Mutating a nanobody against D-alanyl-D-alanine dipeptidase

The target is D-alanyl-D-alanine dipeptidase from Actinomycetes: MTRIAHVPIRESGEELLDVAVSSPVAVAVPTLLRRGVVDRLVVAQSMLPRDVRLLVVDGYRPGDPDGPDADPSHPTGGAVDLMLSVGGAVDLPVPAGGLAATLPRCCADTSPVPAPPTARLMVTALTAAGLVNSPTRWWHWSYGDRFWAFASGAPHARYGPVPPTR

The starting nanobody, numbered sequentially along its chain, is: QVQLVETGGGLVQAGGSLRLSCAASGNISRFDAIGWYRQAPGKQRELVAAIFRTGITGYADSVQGRFTISRDNAKNAVYLQMNSLTPEDTAVYFCNAIKSDAEDLLDDIQYWGQGTQVTVSS

This is the structural model for those sequences.
Amino acid sequence: MTRIAHVPIRESGEELLDVAVSSPVAVAVPTLLRRGVVDRLVVAQSMLPRDVRLLVVDGYRPGDPDGPDADPSHPTGGAVDLMLSVGGAVDLPVPAGGLAATLPRCCADTSPVPAPPTARLMVTALTAAGLVNSPTRWWHWSYGDRFWAFASGAPHARYGPVPPTR
Amino acid sequence: QVQLVETGGGLVQAGGSLRLSCAASGNISRFDAIGWYRQAPGKQRELVAAIFRTGITGYADSVQGRFTISRDNAKNAVYLQMNSLTPEDTAVYFCNAIKSDAEDLLDDIQYWGQGTQVTVSS
């Protein structure tokens, strides 16, 4: 399915920001994200209980010039990989479908293992903040990239690929 | 196209250890995540450990503190160190790798190994 590749881009010009420097959002590794993403993470964090923290585990990655294997999201700075930190410990909300499941699906799933309460909190806060979850990678959330525009019905993406050195 | 091949399975006594290896035919540093799954007879396949692109790891509750996932990008290999094994850990163990599809973010590209049997006797 290639419909996401047809979404036009109207590049915002937003800079890549160092998440740890520009916000109170916790990071596991040094991470860059577009301002619009950082702002939305701050909003989402404000909706979580005090002992539940978003933990950024990946963000901007330089583009891969090899076309078919290229990551269409992370090179834009519009996609973030997230876990939770609960009471200071990393929480892995493993969905019933494993790595290839989405959090919205896992939270609605009535299978033998119901979704953890922390997964429901994460989905509620991030969705309310305007991020969309990947249908195949539960840790992946987007704003402003092509996937976000497609999933939210926006007429264009706000973020295109950012070269590694500017 | 990447192939994954698991090795290191076998028979071990309860309380023992095994180290599983997953050798990849291609560059593993480009995957978003690599996981170890297990499937016991008559049960659904379950994720037991994952390592993400940035090196962050996560574990199922049933193996936390006993299993360790690690990655060697230079060797294109992922490992599962399994300690303090019990008969409940008996299963076929599979390596899985996921990356996004460049043309369709609604889907991903997954690679699966053939599996390696781990049997823990009491």
């Amino acid at each position: 399915m290639t419909r996401i590749a047809h979404v036009p881009i109207r590049e915002s010009g937003e800079e890549l920001l160092d998440v740890a420097v520009s916000s109170p959002v916790a990071v596991a590794v040094p991470t860059l994200l577009r301002r619009g993403v950082v702002d939305r993470l701050v909003v989402a964090q404000s909706m979580l209980p005090r002992d539940v923290r978003l933990l950024v585990v990946d963000g901007y990655r330089p583009g891969d010039p090899d076309g078919p294997d290229a990551d269409p999201s992370h090179p834009t700075g519009g996609a973030v990989d997230l876990m939770l930190s609960v009471g200071g410990a990393v929480d892995l909300p493993v969905p019933a479908g494993g790595l290839a499941a989405t959090l919205p699906r896992c939270c609605a799933d009535t299978s033998p293992v119901p979704a953890p309460p922390t997964a429901r909190l994460m989905v509620t806060a991030l969705t309310a903040a305007g991020l969309v979850n990947s249908p195949t990678r539960w840790w992946h959330w987007s704003y402003g990239d092509r996937f976000w525009a497609f999933a939210s019905g926006a007429p264009h993406a706000r973020y295109g690929p950012v070269p590694p050195t500017r | 196209q990447v192939q994954l091949v698991e090795t290191g399975g076998g028979l071990v006594q309860a309380g023992g250890s095994l180290r599983l290896s997953c050798a990849a035919s291609g560059n593993i540093s480009r995957f978003d995540a690599i996981g170890w799954y297990r499937q016991a007879p008559g049960k659904q396949r379950e994720l037991v450990a994952a390592i993400f692109r940035t090196g962050i790891t996560g574990y199922a509750d049933s193996v936390q503190g006993r299993f360790t996932i690690s990655r060697d990008n230079a060797k294109n290999a992922v490992y599962l160190q399994m300690n303090s094994l019990t008969p409940e850990d008996t299963a076929v163990y599979f390596c899985n790798a996921i990356k996004s599809d460049a043309e369709d973010l609604l889907d991903d590209i997954q690679y699966w190994g053939q599996g390696t049997q781990v049997t823990v006797s009491s």

Every structure and binding effect described here is a computed prediction, not a measurement.

The first step is D104→M, in the binder's CDR3. Think of it as neutral for predicted binding. Aspartate rests against target M1, while methionine lies against target I4, A5 and P72 and makes a backbone hydrogen bond with I4. However, binder D32 loses its salt bridge to target R137, and binder L105 leaves target P72 and F147. Gains and losses may cancel, and the starting design remains the incumbent.

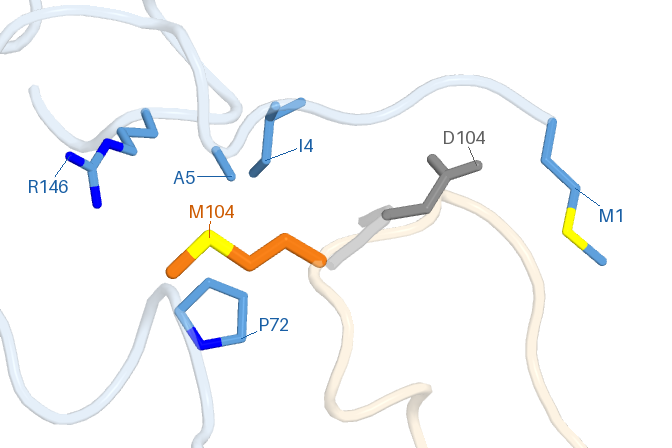
D104→M near target M1, I4, A5 and P72, with the old side chain gray, the new one orange and target residues blue. The close-ups each come from a single predicted structure, whose polar contacts are dashed; the text counts only contacts that most of the models share.

Next is A33→M in CDR1, and predicted affinity points up. Alanine touches target L99 and W139, whereas methionine keeps only W139. The nanobody shifts, its framework letting go of target L99 while binder L47 meets target L92 and binder F52 meets target V57. A long, flexible side chain may suit the tryptophan ring, though the benefit could equally come from the new pose. This variant becomes the incumbent.

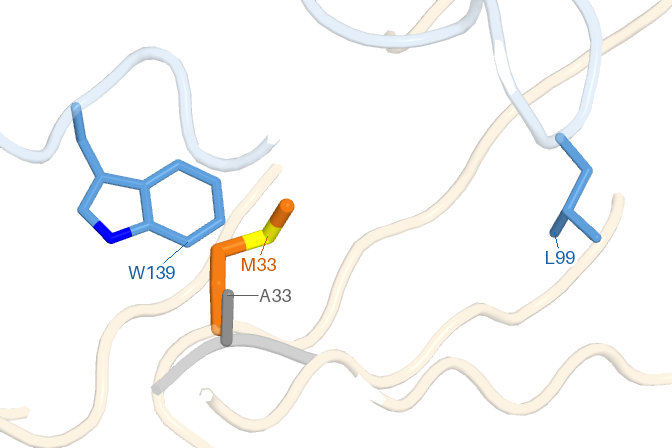
A33→M with target L99 and W139.

With D104→L, predicted affinity stays about the same. In the current pose, aspartate and leucine alike only graze target T2, so trading charge for a hydrophobic group probably has little to act on. The incumbent keeps D104.

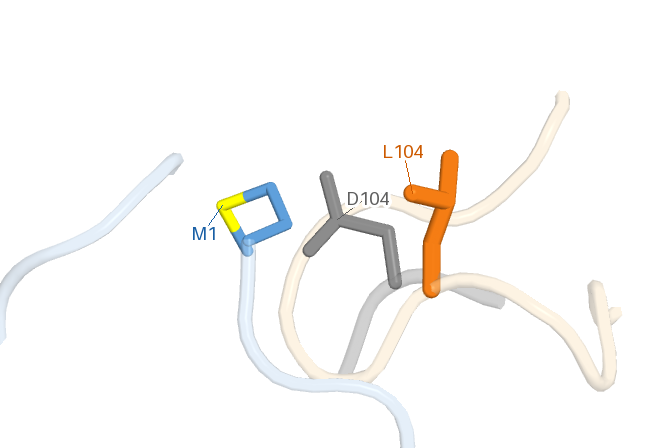
D104→L beside target M1.

Think of the next CDR3 step, L105→D, as neutral in the prediction. Leucine sits against target I4 and F147. Aspartate gives up I4, keeps F147, reaches P72, and forms a salt bridge and a backbone hydrogen bond with target R137. The charge pairing may just repay the lost hydrophobic contact and the cost of taking a carboxylate out of water. L105 stays.

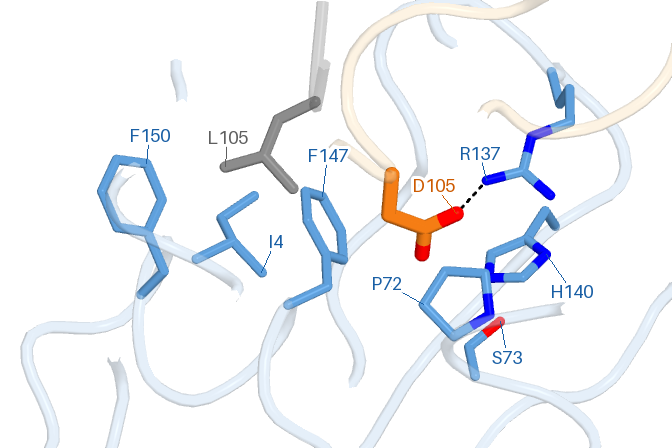
L105→D among target I4, P72, R137 and F147.

For S100→W/E103→L, also in CDR3, the affinity prediction points down. Serine only skims target A70, D71 and R137, while tryptophan presses against P72, R137 and H140. Position 103 brushes target T2 with either side chain. The added contact does not explain the decline. Bulk in a polar spot or the lost negative charge could be responsible, and neither mutation is kept.

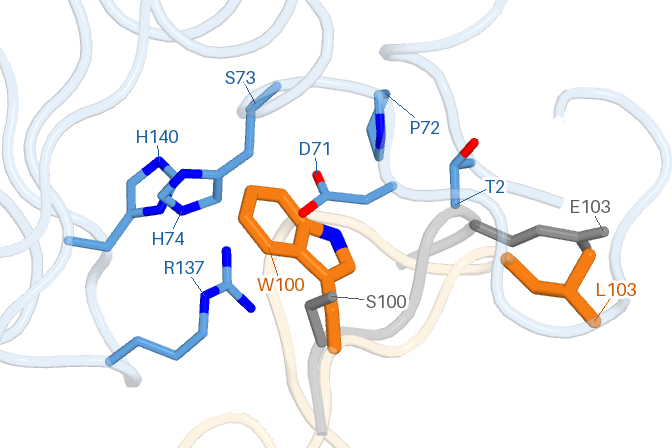
S100→W/E103→L with target T2, P72, R137 and H140.

Predicted affinity for I56→V, in CDR2, goes up. Isoleucine contacts target A28, V29 and V57, and valine retains A28 and V57. Elsewhere, binder L106 gains target F150. The shorter branched side chain may settle more easily on this small hydrophobic patch, although the contacts give no clear reason. V56 joins the incumbent.

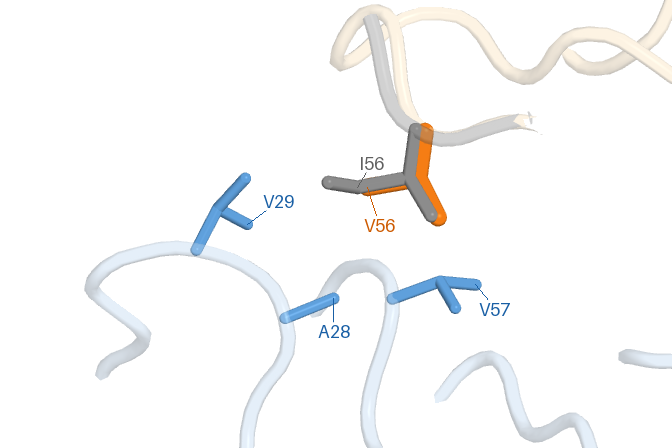
I56→V against target A28, V29 and V57.

Think of T54→R/D101→N as an upgrade to predicted binding. In CDR2, arginine preserves threonine's packing against target V29 and D58, exchanges a hydrogen bond to the V57 backbone for one to the P30 backbone, and forms a salt bridge with D58. Binder R53 loses its own bridge to that aspartate. In CDR3, position 101 goes from grazing target P72 to having no stable contact. Arginine's reach and charge offer a plausible explanation, but the step does not separate the mutations. Both are carried forward.

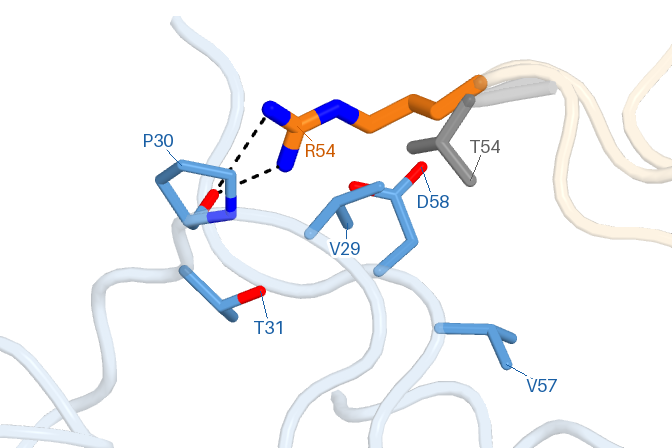
T54→R with target V29, P30, V57 and D58.

After I98→T/D107→G in CDR3, predicted affinity points up. Threonine leans on target W139 just as isoleucine does. Glycine, like aspartate, lightly touches target T136, and it also skims R137. Such similar contacts leave the gain unexplained, though glycine might let the loop relax. The pair enters the incumbent.

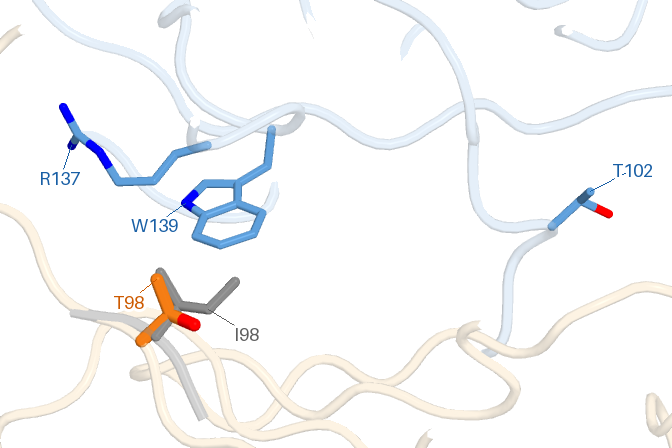
I98→T near target R137 and W139.

Predicted affinity for G58→L/L106→P goes down. In CDR2, where glycine hardly reaches target M83, leucine contacts M83, L92 and W138. In CDR3, proline abandons leucine's hold on target F147 and F150 and rests on T136. The pose moves, separating binder D32, L47 and F52 from target W139, W138 and V57, respectively. Losing the phenylalanines, stiffening the loop or crowding at position 58 could each contribute. The incumbent stands.

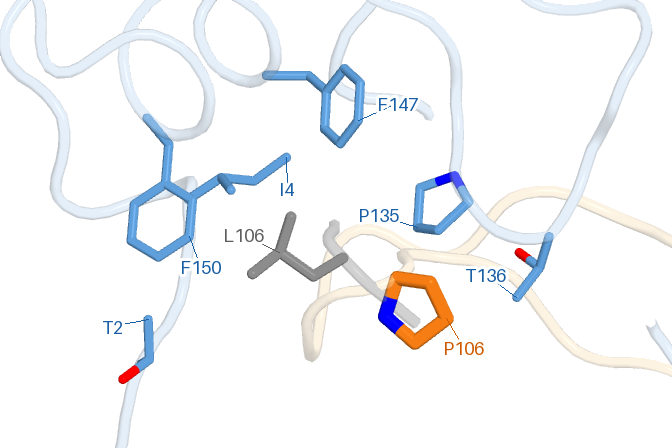
L106→P with target T136, F147 and F150.

Think of F52→G/T98→S as leaving predicted binding about level. Phenylalanine in CDR2 covers target V57, M83, W138 and W139, and glycine holds none of them, while serine maintains threonine's contact with W139. Binder M33 now reaches target M83 and W138, and binder A50 also meets W138, although binder D32, L105 and D108 lose some packing. Neighbors appear to fill in for the missing ring, which may explain why so large a deletion is tolerated. The pair is not adopted.

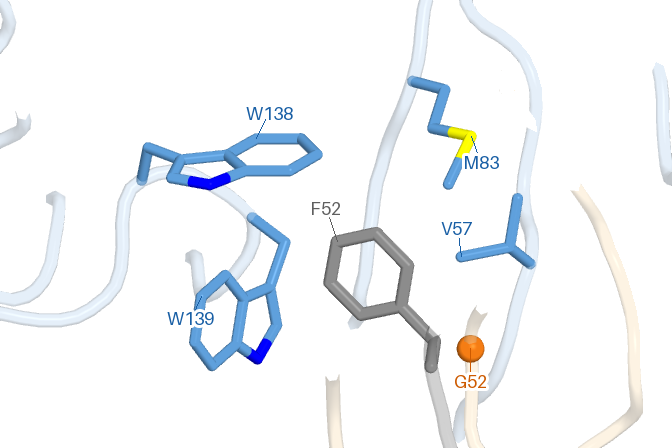
F52→G with target V57, M83, W138 and W139.

With A102→F in CDR3, the affinity prediction points down. Alanine rests on target A70, whereas phenylalanine lies against D71 and P72. Binder R30 gains a salt bridge with target D64, and binder L106 a backbone hydrogen bond to target T136, so the contacts alone do not account for the drop. A large nonpolar ring may fit poorly beside this acidic loop. A102 remains.

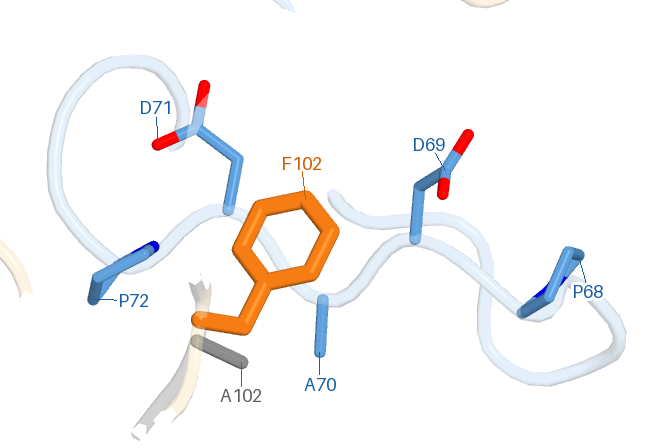
A102→F along the target loop from P68 to P72.

Predicted affinity for L106→I stays about the same. Isoleucine keeps leucine's contacts with target F147 and F150, adding P135 and a backbone hydrogen bond to T136. Either branched hydrocarbon seems adequate against these aromatic rings, and the incumbent retains leucine.

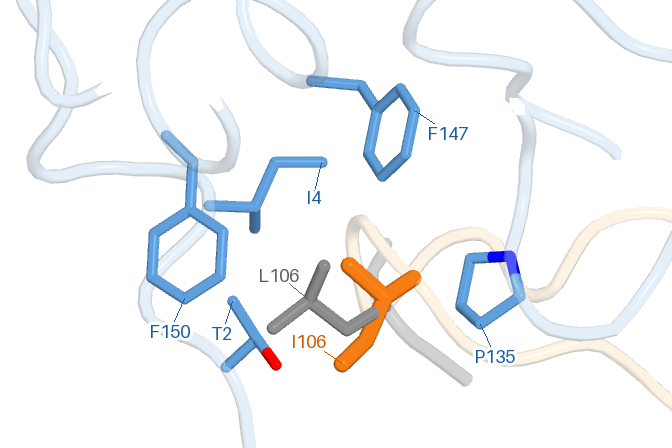
L106→I with target P135, F147 and F150.

Think of F52→Y/Y59→E, both in CDR2, as a downgrade to predicted binding. Tyrosine at 52 touches the same target residues as phenylalanine: V57, M83, W138 and W139. Position 59 goes from no lasting contact to grazing target L92. Placing a hydroxyl or a charge near this hydrophobic surface may be costly, but neither can be singled out. Both mutations are dropped.

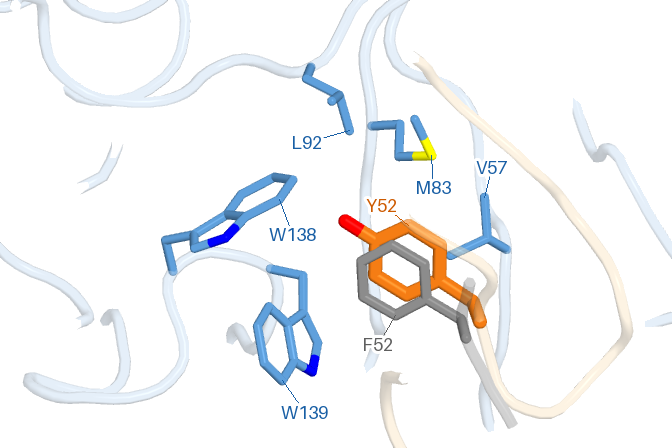
F52→Y among target V57, M83, L92, W138 and W139.

For L106→F, the affinity prediction is flat. Like isoleucine, phenylalanine holds target F147 and F150, reaches P135 and makes a backbone hydrogen bond to T136. The site seems to accept several hydrophobic shapes without rewarding extra size. L106 stays.

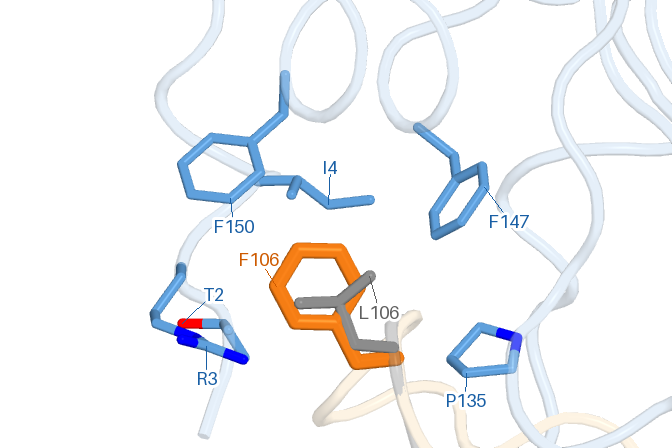
L106→F with target P135, F147 and F150.

Predicted affinity for N101→T stays about the same. Asparagine has no persistent partner, and threonine only brushes target A70 and P72. The pose shifts, giving binder A102 and G107 backbone hydrogen bonds to target A70 and R137, while binder D32 leaves target W139. These changes bring no clear net benefit, and N101 is retained.

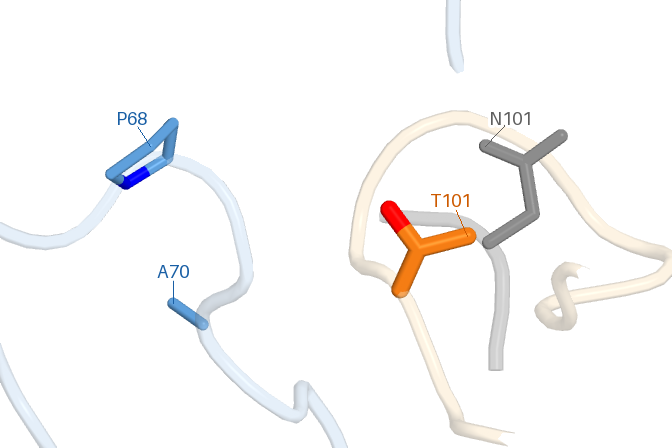
N101→T near target P68 and A70.

The best design carries A33→M/T54→R/I56→V/I98→T/D101→N/D107→G. It is predicted to bind far better than the starting nanobody, and its interface is modelled with confidence.

Its sequence is: QVQLVETGGGLVQAGGSLRLSCAASGNISRFDMIGWYRQAPGKQRELVAAIFRRGVTGYADSVQGRFTISRDNAKNAVYLQMNSLTPEDTAVYFCNATKSNAEDLLGDIQYWGQGTQVTVSS

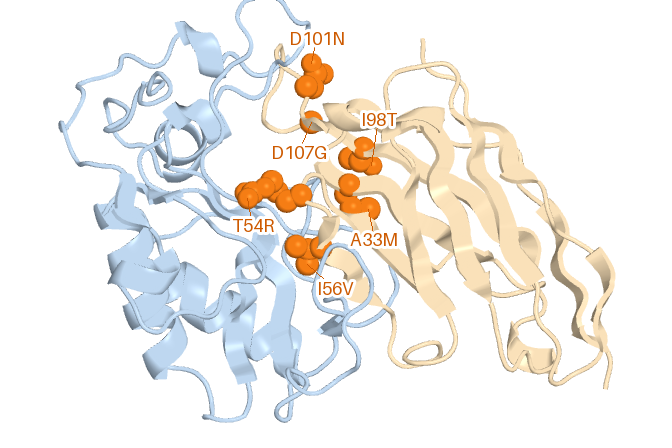
The whole final complex, with the target pale blue, the binder pale orange and side chains that differ from the start as orange spheres.

Against this target, the predictions favor hydrophobic cover for V57, M83, W138 and W139, supplied by binder M33, L47, F52 and V56, with T98 also against W139. Methionine is preferred to alanine at binder position 33, and valine to isoleucine at 56. The ring at 52 appears replaceable when neighbors fill its space. Along the charged edge, the best design pairs binder R54 with target D58 and binder D32 with target R61.

In CDR3, the predictions favor a hydrophobic residue at 106 against target F147 and F150, with leucine, isoleucine and phenylalanine about equal. Binder 105 can use either leucine's packing or aspartate's pairing with target R137, and binder D108 hydrogen-bonds to target T136. Position 102 does better with alanine than phenylalanine, while hydrophobic side chains at 104 offer no clear gain. The combinations to avoid are S100→W/E103→L, G58→L/L106→P and F52→Y/Y59→E, and added contact alone is a poor guide to predicted affinity on this surface.